# Shaping a nanobody against piroplasm LSm5

The target was U6 snRNA-associated Sm-like protein LSm5 from Piroplasmida, a member of a family that forms RNA-binding rings. The site was a largely hydrophobic surface where a β-sheet meets a helix. All structures described here were predicted, and effects on binding were computed from them rather than measured.

Target sequence: MSTIEASAVYLPLALIDKCLGSKIWIIMKNDKEITGTLRGFDDYMNMVLEDVVDYSFSADGVKTTELNDALVNGNNVAMLVPGGKPANLK

Starting nanobody (VHH): QVQLQESGGGLVQPGGSLRLSCAASGFTFSDYAMSWVRQAPGEGREWVSSIIPDGSYTYYADSVKGRFTIARDNVKNTLYLLMDSLKSDDTAVYYCAKTTLLGDGTFIVDYWGQGTQVTVSS

Computed backbone of the complex, before any changes:
């Protein structure tokens, strides 16, 4: 593996690396959202989170589930928002 | 300073069409992926579509595939969303977002726009 190839792989992941230890807000492809503290990730955007809140939205409103830890499958992730979900945003 | 200003929202009947625009300034537009995200009242934000910096590849949520078309004009620094066959479920505030591609179909958000309201009702 060349140094150039390793650098190219790391450029997008360097942005996620800056989020280690910090709150992130994850928007899933299926109308679900997750917030938590990012503890680790791999090259496929699989992520380990702590202090997790799982948000499920339905016609009956929002349902939240608190978890100590979660493994998030990168295949289901559409967007990452550094800094977590703003307090004034529903 | 990054600015994203959406426009083109409005009231439309089911089956109708709209074109949303997002005027971008304060950054090198052609260096960044761009995304559309929508939020209905009482709902979370739903990813809709994304386009890579040079415009050569596009991504769509299953709920809009075949009905919506994302496009960008890197000369005018403008992102578009062409919406056809609109349904009541498409009613939402639509935000454009300055994003960076992390992997296949996954984006990190750098900056959100202000949003434009789309209302689909008979």
């Amino acid at each position: 593996m060349s140094t150039i190839e390793a650098s190219a792989v790391y450029l997008p992941l360097a942005l996620i690396d800056k989020c280690l230890g910090s709150k992130i807000w994850i928007i899933m492809k299926n109308d679900k959202e997750i917030t938590g503290t990012l503890r680790g990730f791999d090259d496929y955007m699989n992520m380990v989170l702590e202090d997790v809140v799982d948000y499920s939205f339905s016609a009956d409103g929002v349902k939240t589930t608190e978890l100590n830890d979660a493994l998030v499958n990168g295949n289901n992730v559409a967007m990452l928002v550094p800094g977590g979900k703003p307090a004034n945003l529903k | 300073q990054v600015q994203l200003q959406e426009s083109g929202g409005g009231l439309v009947q089911p089956g109708g069409s709209l074109r949303l625009s997002c005027a971008a300034s304060g950054f090198t537009f052609s260096d960044y992926a761009m995304s559309w995200v929508r939020q209905a009242p009482g709902e979370g934000r739903e990813w809709v579509s994304s386009i890579i910096p040079d415009g050569s590849y596009t991504y769509y949520a299953d709920s809009v595939k075949g009905r919506f078309t994302i496009a960008r004009d890197n000369v005018k620094n403008t992102l578009y969303l062409l919406m056809d066959s609109l349904k009541s479920d498409d009613t939402a505030v639509y935000y454009c977002a300055k994003t960076t591609l992390l992997g296949d179909g996954t984006f990190i958000v750098d900056y959100w726009g202000q949003g434009t309201q789309v209302t689909v009702s008979s």

Numbering runs sequentially along each chain and follows no antibody scheme. At the start, the nanobody's CDR3 loop lay along a target strand, with F107 and V109 making backbone hydrogen bonds to it. CDR3 side chains covered the neighbouring helix, while framework residues V37, R45, W47 and W112 rested on the sheet. Each mutant was built on the baseline, meaning the best design up to that point, and compared with it.

## 1. V109W

V109, in CDR3, sat against target M79 and V81 and shared a backbone hydrogen bond with target L80. The V109W mutant's predicted affinity fell sharply. No reliable pose emerged, so its contacts are unknown, but an indole was probably too bulky for a position held so close to the strand.

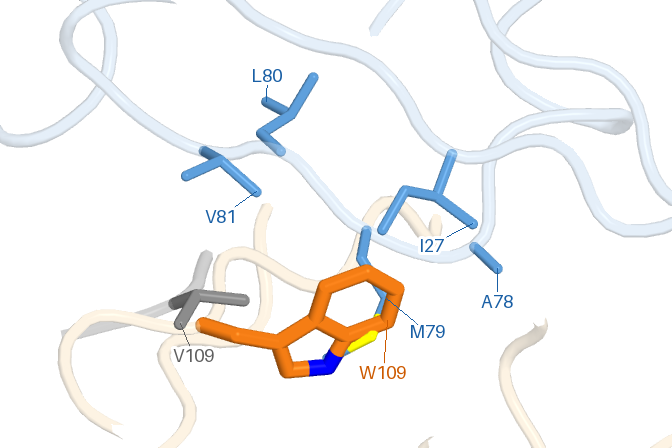
V109W laid onto the baseline pose, with the old side chain gray, the new one orange, and target I27, A78, M79, L80 and V81 blue. Throughout, dashed lines are the polar contacts of just the one model drawn; some don't hold up in repeat predictions, and the text doesn't count them.

## 2. I108L

Next door, I108 touched target L15, L80 and P82, between helix and strand. I108L likely made the nanobody a tighter binder, and it entered the baseline. Leucine met the same three residues, so moving the side-chain branch one carbon outward may simply have given a more comfortable fit.

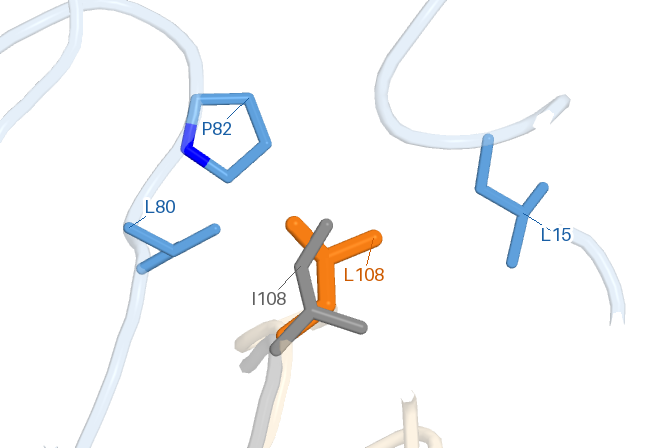
I108L beside target L15, L80 and P82.

## 3. L102Y+D104Y

In CDR3, L102 lay against target I16, M45 and L80, while D104 grazed target K29. Here the two tyrosines greatly lowered predicted binding. Y102 exchanged target L80 for P12, Y104 reached target Y44, and the binder's T100 left target L15. New contacts elsewhere did not compensate. A large ring with a polar tip may suit the patch under 102 poorly, though the two changes were not separated.

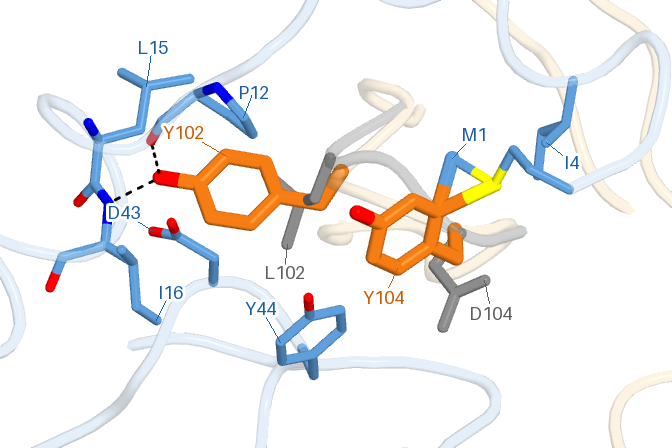
L102Y+D104Y near target P12, L15, I16, D43 and Y44.

## 4. T99M+F107N

T99, early in CDR3, only brushed target M79, whereas the F107 backbone was hydrogen-bonded to target A78 and L80. Computed affinity decreased steeply, and the mutant could not be placed with confidence. Asparagine can in principle make the same backbone bonds, but it favors strand geometry less than phenylalanine does. That, or crowding by the longer methionine, could have unsettled the loop.

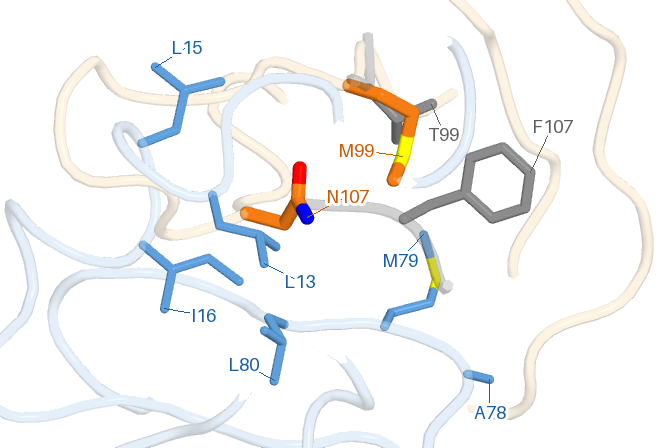
T99M+F107N laid onto the baseline pose, near target L15, I16, A78, M79 and L80.

## 5. L101Y

L101 in CDR3 had no consistent target partner. L101Y likely left the nanobody neither tighter nor looser, and the baseline stood. The tyrosine just reached target P12. Elsewhere, binder Q39 gained a hydrogen bond to the target K90 backbone, while binder L108 lost target L15 and L80. Position 101 seemed peripheral enough to accept a ring.

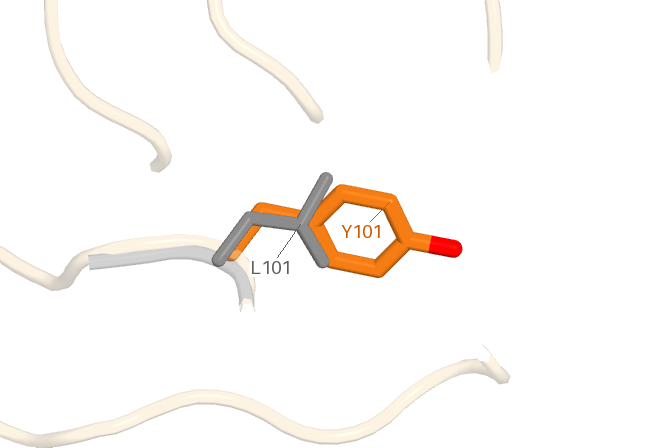
L101Y, with no target residue close enough to be drawn.

## 6. T100M

T100 in CDR3 rested on L15 of the target helix. In the model, T100M lowered binding. Methionine only skimmed target P12 and L15, although binder L101 picked up target V9. The compact threonine apparently sat better against the helix than a longer, more flexible chain.

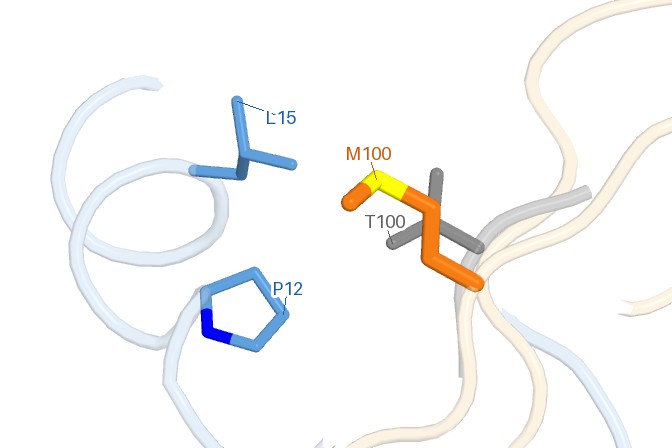
T100M beside target P12 and L15.

## 7. T106M+L108W

T106 in CDR3 touched target V77 and hydrogen-bonded to its backbone, while L108 contacted target L15, L80 and P82. This mutant's predicted affinity increased, and both changes were carried forward.

M106 gave up the hydrogen bond but spread over target M45, G74 and V77. W108 kept target L15 and P82, lost L80, and extended along the helix to I16 and C19. Binder L102 also gained target L15. Broader hydrophobic burial was the likely benefit, though neither change can take the credit alone.

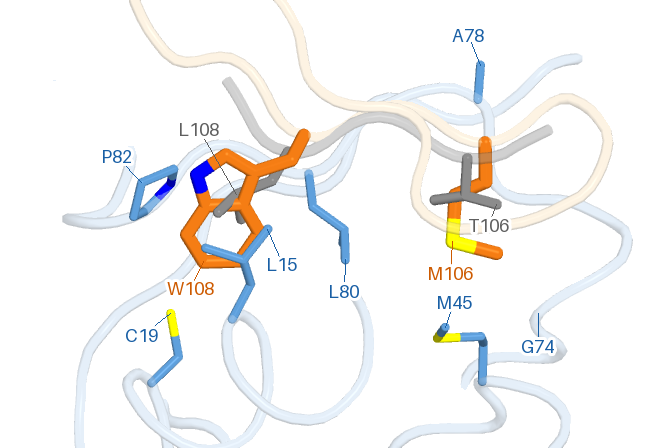
T106M+L108W among target L15, C19, M45, G74, A78, L80 and P82.

## 8. V109I

V109 still lay on target M79 and V81, its backbone bonded to target L80. V109I, just one carbon larger, likely made the nanobody a much looser binder. Isoleucine kept all those interactions and binder W108 gained target L80, so the contacts do not explain the loss. Together with V109W, the result suggested a strict size limit.

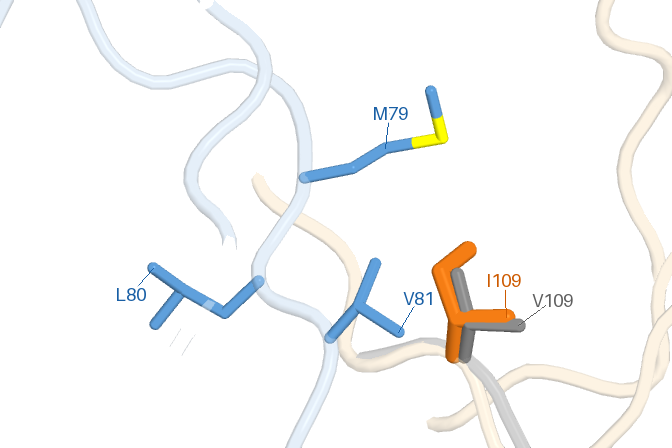
V109I against target M79, L80 and V81.

## 9. L101Y+D104N+M106I

L101 grazed target P12, D104 had no lasting contact, and M106 covered target M45, G74 and V77. Together the three changes raised predicted binding and became the new baseline.

I106 retained methionine's partners and added target L80, which binder W108 also reached, while binder L102 lost target L15. Y101 remained marginal, and N104 brushed target D43 and Y44. A β-branched isoleucine may have suited the extended backbone, and asparagine removed a negative charge near target D43. L101Y had been neutral alone, which points tentatively to the other two changes.

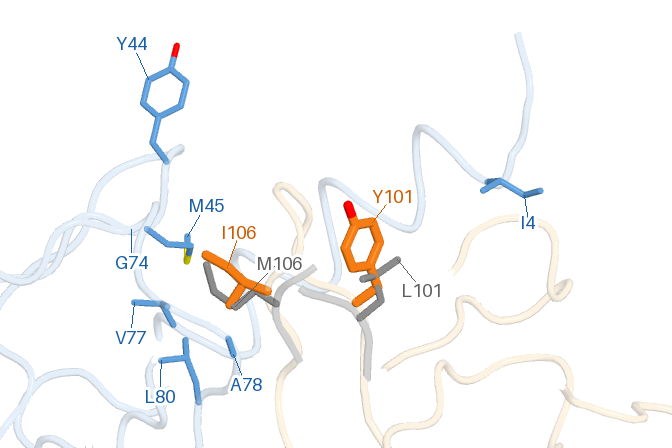
M106I and L101Y with target I4, Y44, M45, G74, V77 and L80.

## 10. L102S+W108I

L102 touched target P12 and L80, and W108 spanned target L15, I16, C19, L80 and P82. With both made smaller, modelled affinity decreased. S102 scarcely reached target P12, while I108 gained P12 but lost C19. A new hydrogen bond from binder N104 to the target D43 backbone apparently could not make up for burying less hydrophobic surface.

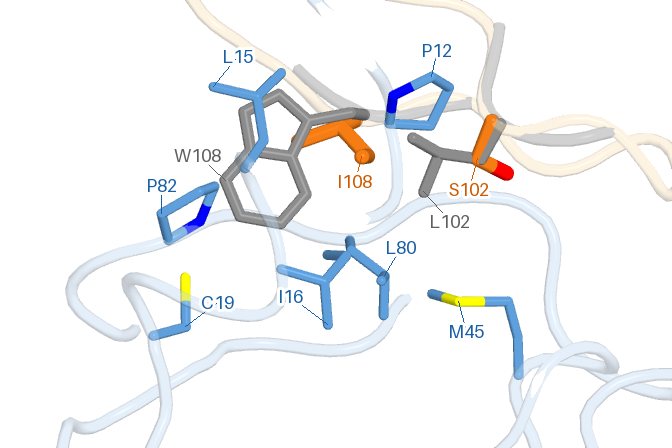
L102S+W108I near target P12, L15, I16, C19, L80 and P82.

## 11. L102F+V109I

L102 bridged target P12 and L80, and V109 sat on target M79 and V81. The paired changes likely produced a far looser binder. F102 added target L15, I16 and M45, I109 kept valine's contacts, and binder W47 lost target A78. V109I had been very costly alone and could account for the result, leaving the effect of phenylalanine unresolved.

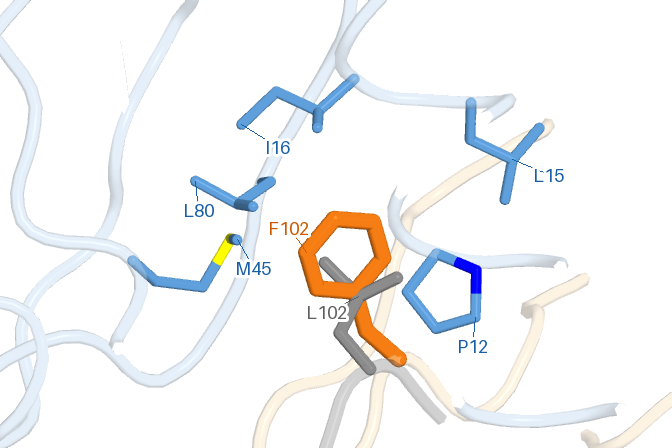
L102F among target P12, L15, I16, M45 and L80.

## 12. I106V+F107W

I106 contacted target M45, G74, V77 and L80, while F107 paired with the backbone of target A78 and L80. These changes kept predicted binding steady and were not adopted. V106 lost target G74, and W107 preserved the backbone bonds. Binder L102 gained target M45 as binder W47 lost target A78. Keeping a β-branched residue followed by an aromatic one may have preserved the loop's shape.

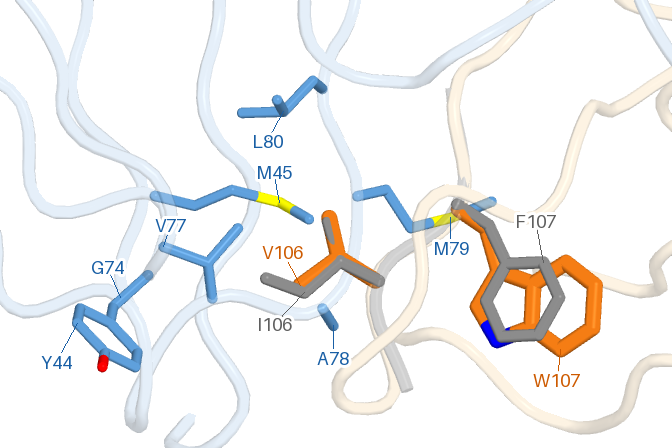
I106V+F107W near target M45, G74, V77, A78 and L80.

## 13. S35T+I106L+F107Y

S35, in CDR1, lightly touched target M79. I106 occupied the patch formed by target M45, G74, V77 and L80, next to the backbone bonds of F107. The triple mutant's expected affinity decreased. T35 had no regular partner, L106 shifted from target G74 toward A78 and M79, and Y107 kept the pairing. Binder W47 lost target A78. Binder E46 also moved away from the like-charged target D31, but any relief was evidently too small.

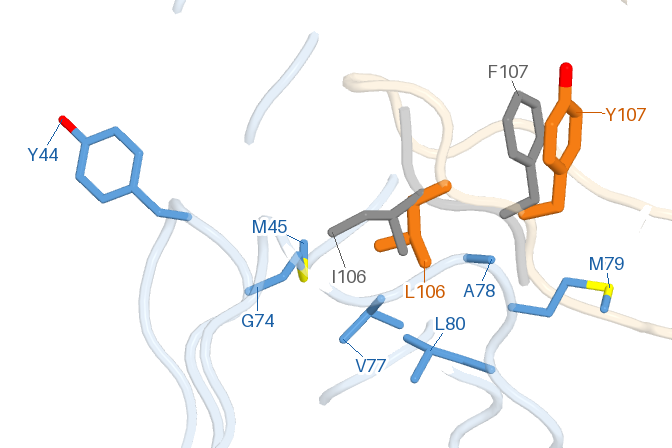
I106L and F107Y beside target M45, G74, V77, A78, M79 and L80.

## 14. I52A+S56G

Neither I52 nor S56, both in CDR2, made a persistent contact with the target. Trimming them likely made the binder neither tighter nor looser, and the baseline was unchanged. A52 and G56 also found no partners, as would be expected for positions outside the interface.

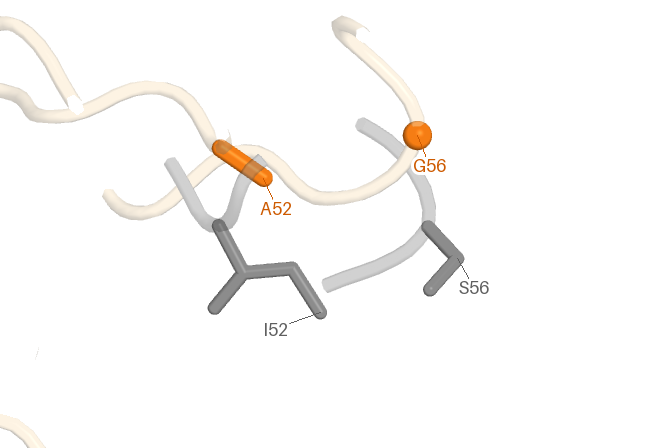
I52A+S56G, with no target residue near enough to appear.

## 15. I106L+F107Y

This pair returned without S35T, again replacing I106 on target M45, G74, V77 and L80, and F107 along the target strand. It lowered computed binding severely. As before, L106 traded target G74 for A78 and M79, Y107 kept its backbone bonds, and binder W47 lost target A78.

The G74 and A78 contacts had also disappeared in the neutral mutant 12, so their loss is not a sufficient explanation. Losing the β-branch at 106 or adding a hydroxyl at 107 may have mattered more. S35T seemed to have softened the penalty in mutant 13, for no clear structural reason.

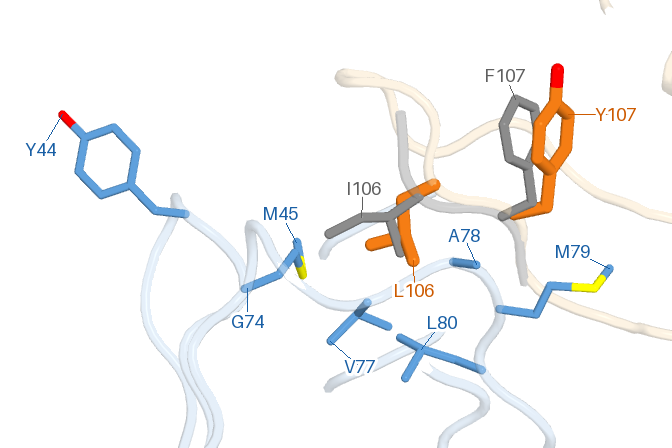
I106L+F107Y with target M45, G74, V77, A78, M79 and L80.

## 16. G105F+I106Y+F107I

G105 grazed target V77 and A78, just ahead of I106 on its hydrophobic patch and F107 on the strand. The mutant's predicted affinity dropped a long way. F105 hardly engaged the target, although Y106 hydrogen-bonded to the backbone of target Y44 and G74, and I107 added target M79.

Position 106 lost target L80, and in the framework, binder E43 approached the like-charged target D31 while binder G42 bonded to target S58. Such distant effects suggested that the added bulk had shifted the whole nanobody.

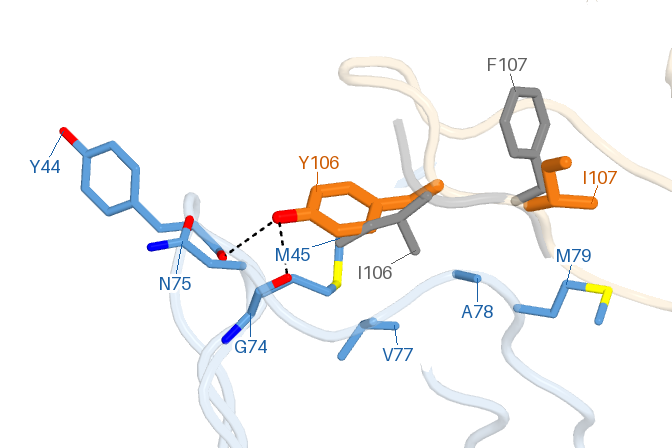
I106Y and F107I near target Y44, M45, G74, V77, A78 and M79.

## 17. S35K

The small S35 side chain lay at the edge of target M79. S35K likely made the nanobody a much weaker binder, and no dependable pose was found. A long, charged lysine would plausibly be hard to accommodate where binder V37, W47 and V109 gathered around that methionine.

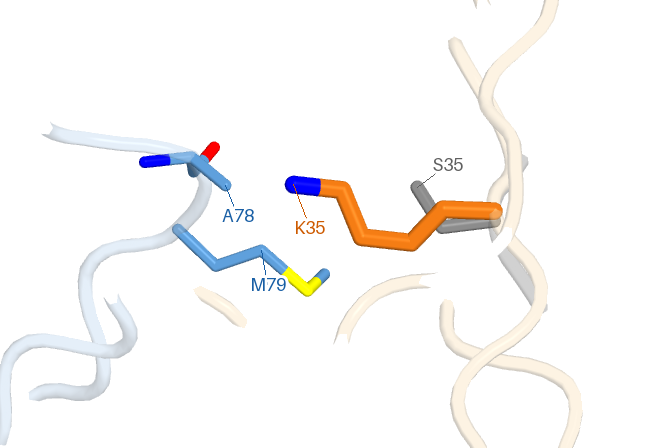
S35K laid onto the baseline pose, beside target A78 and M79.

## 18. S35G+L102I+F107V

S35 brushed target M79, L102 touched target P12 and L80, and F107 paired with the target strand. The combination lowered modelled binding. G35 made no stable contact, I102 lost target L80, and binder W47 lost target A78, although V107 kept the backbone bonds. Thinner packing was a reasonable explanation, but it could not be pinned on one change.

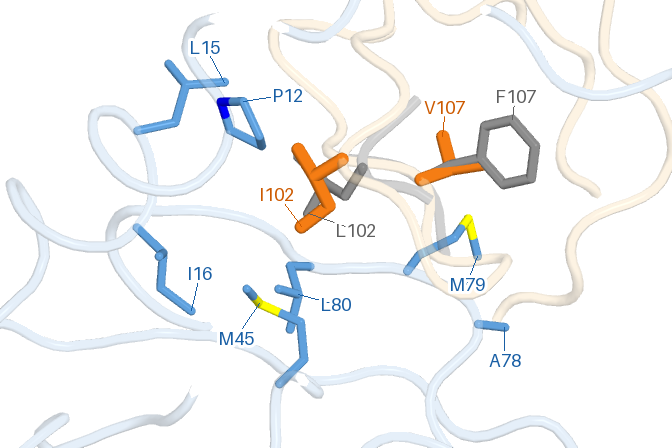
L102I and F107V near target P12, L15, I16, M45, A78 and L80.

## 19. S35A

S35A removed the hydroxyl from the serine that bordered target M79. Predicted affinity was maintained, and the baseline stayed as it was. Alanine settled more fully against the methionine without evident benefit, suggesting that a small nonpolar group served about as well here as a small polar one.

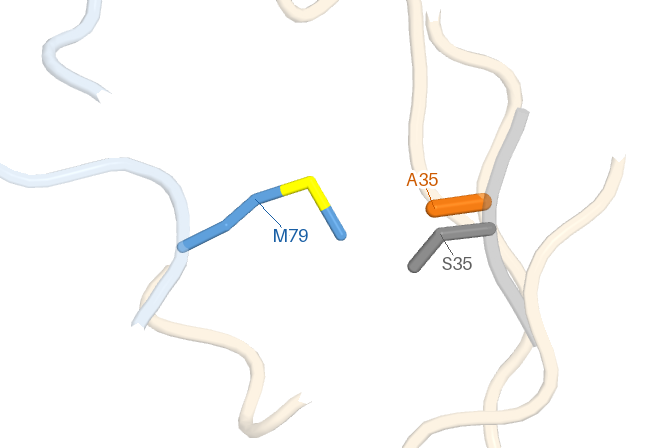
S35A beside target M79.

## The final design and what LSm5 asks of a binder

The best design was mutant 9, which differed from the start by L101Y+D104N+T106I+I108W, all in CDR3. It was predicted to bind far better than the starting nanobody, with a confidently modelled interface.

Final sequence: QVQLQESGGGLVQPGGSLRLSCAASGFTFSDYAMSWVRQAPGEGREWVSSIIPDGSYTYYADSVKGRFTIARDNVKNTLYLLMDSLKSDDTAVYYCAKTTYLGNGIFWVDYWGQGTQVTVSS

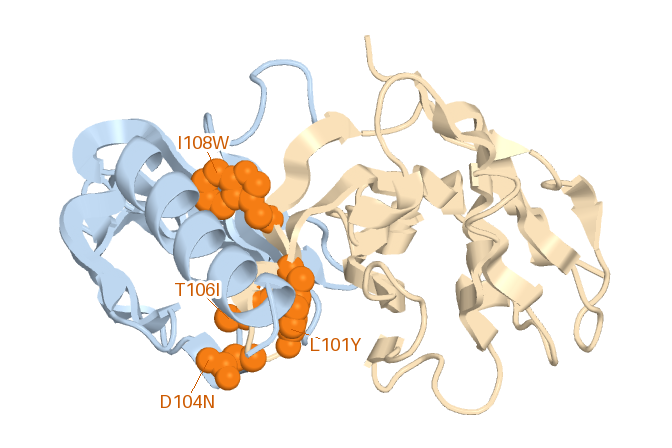
The whole final complex, with the target pale blue, the binder pale orange, and side chains that differ from the start as orange spheres.

The predictions favored a CDR3 that paired its backbone at 107 and 109 with target A78 and L80 and covered the surrounding surface with well-fitted hydrophobic side chains. The best combination put tryptophan at 108, reaching from target L15, I16 and C19 to L80 and P82, and isoleucine at 106, over target M45, G74, V77 and L80. It kept threonine at 100, leucine at 102, phenylalanine at 107 and valine at 109. Valine at 106 with tryptophan at 107 did about as well.

The framework completed the interface, with V37 and W47 on target M79, and R45 and W112 on target W25, though none of these was varied. Nearby, the models accepted serine or alanine at 35, and positions 52, 56 and 101 tolerated the changes tried.

The predictions argued against enlarging V109, placing lysine at 35 or methionine at 100, and combining leucine at 106 with tyrosine at 107. Every mutant that replaced L102 also fared worse, though always alongside other changes. Extra contacts and hydrogen bonds were no guarantee of stronger predicted binding: this surface appeared to have room for bulk toward the helix at 108, and very little against the strand at 109.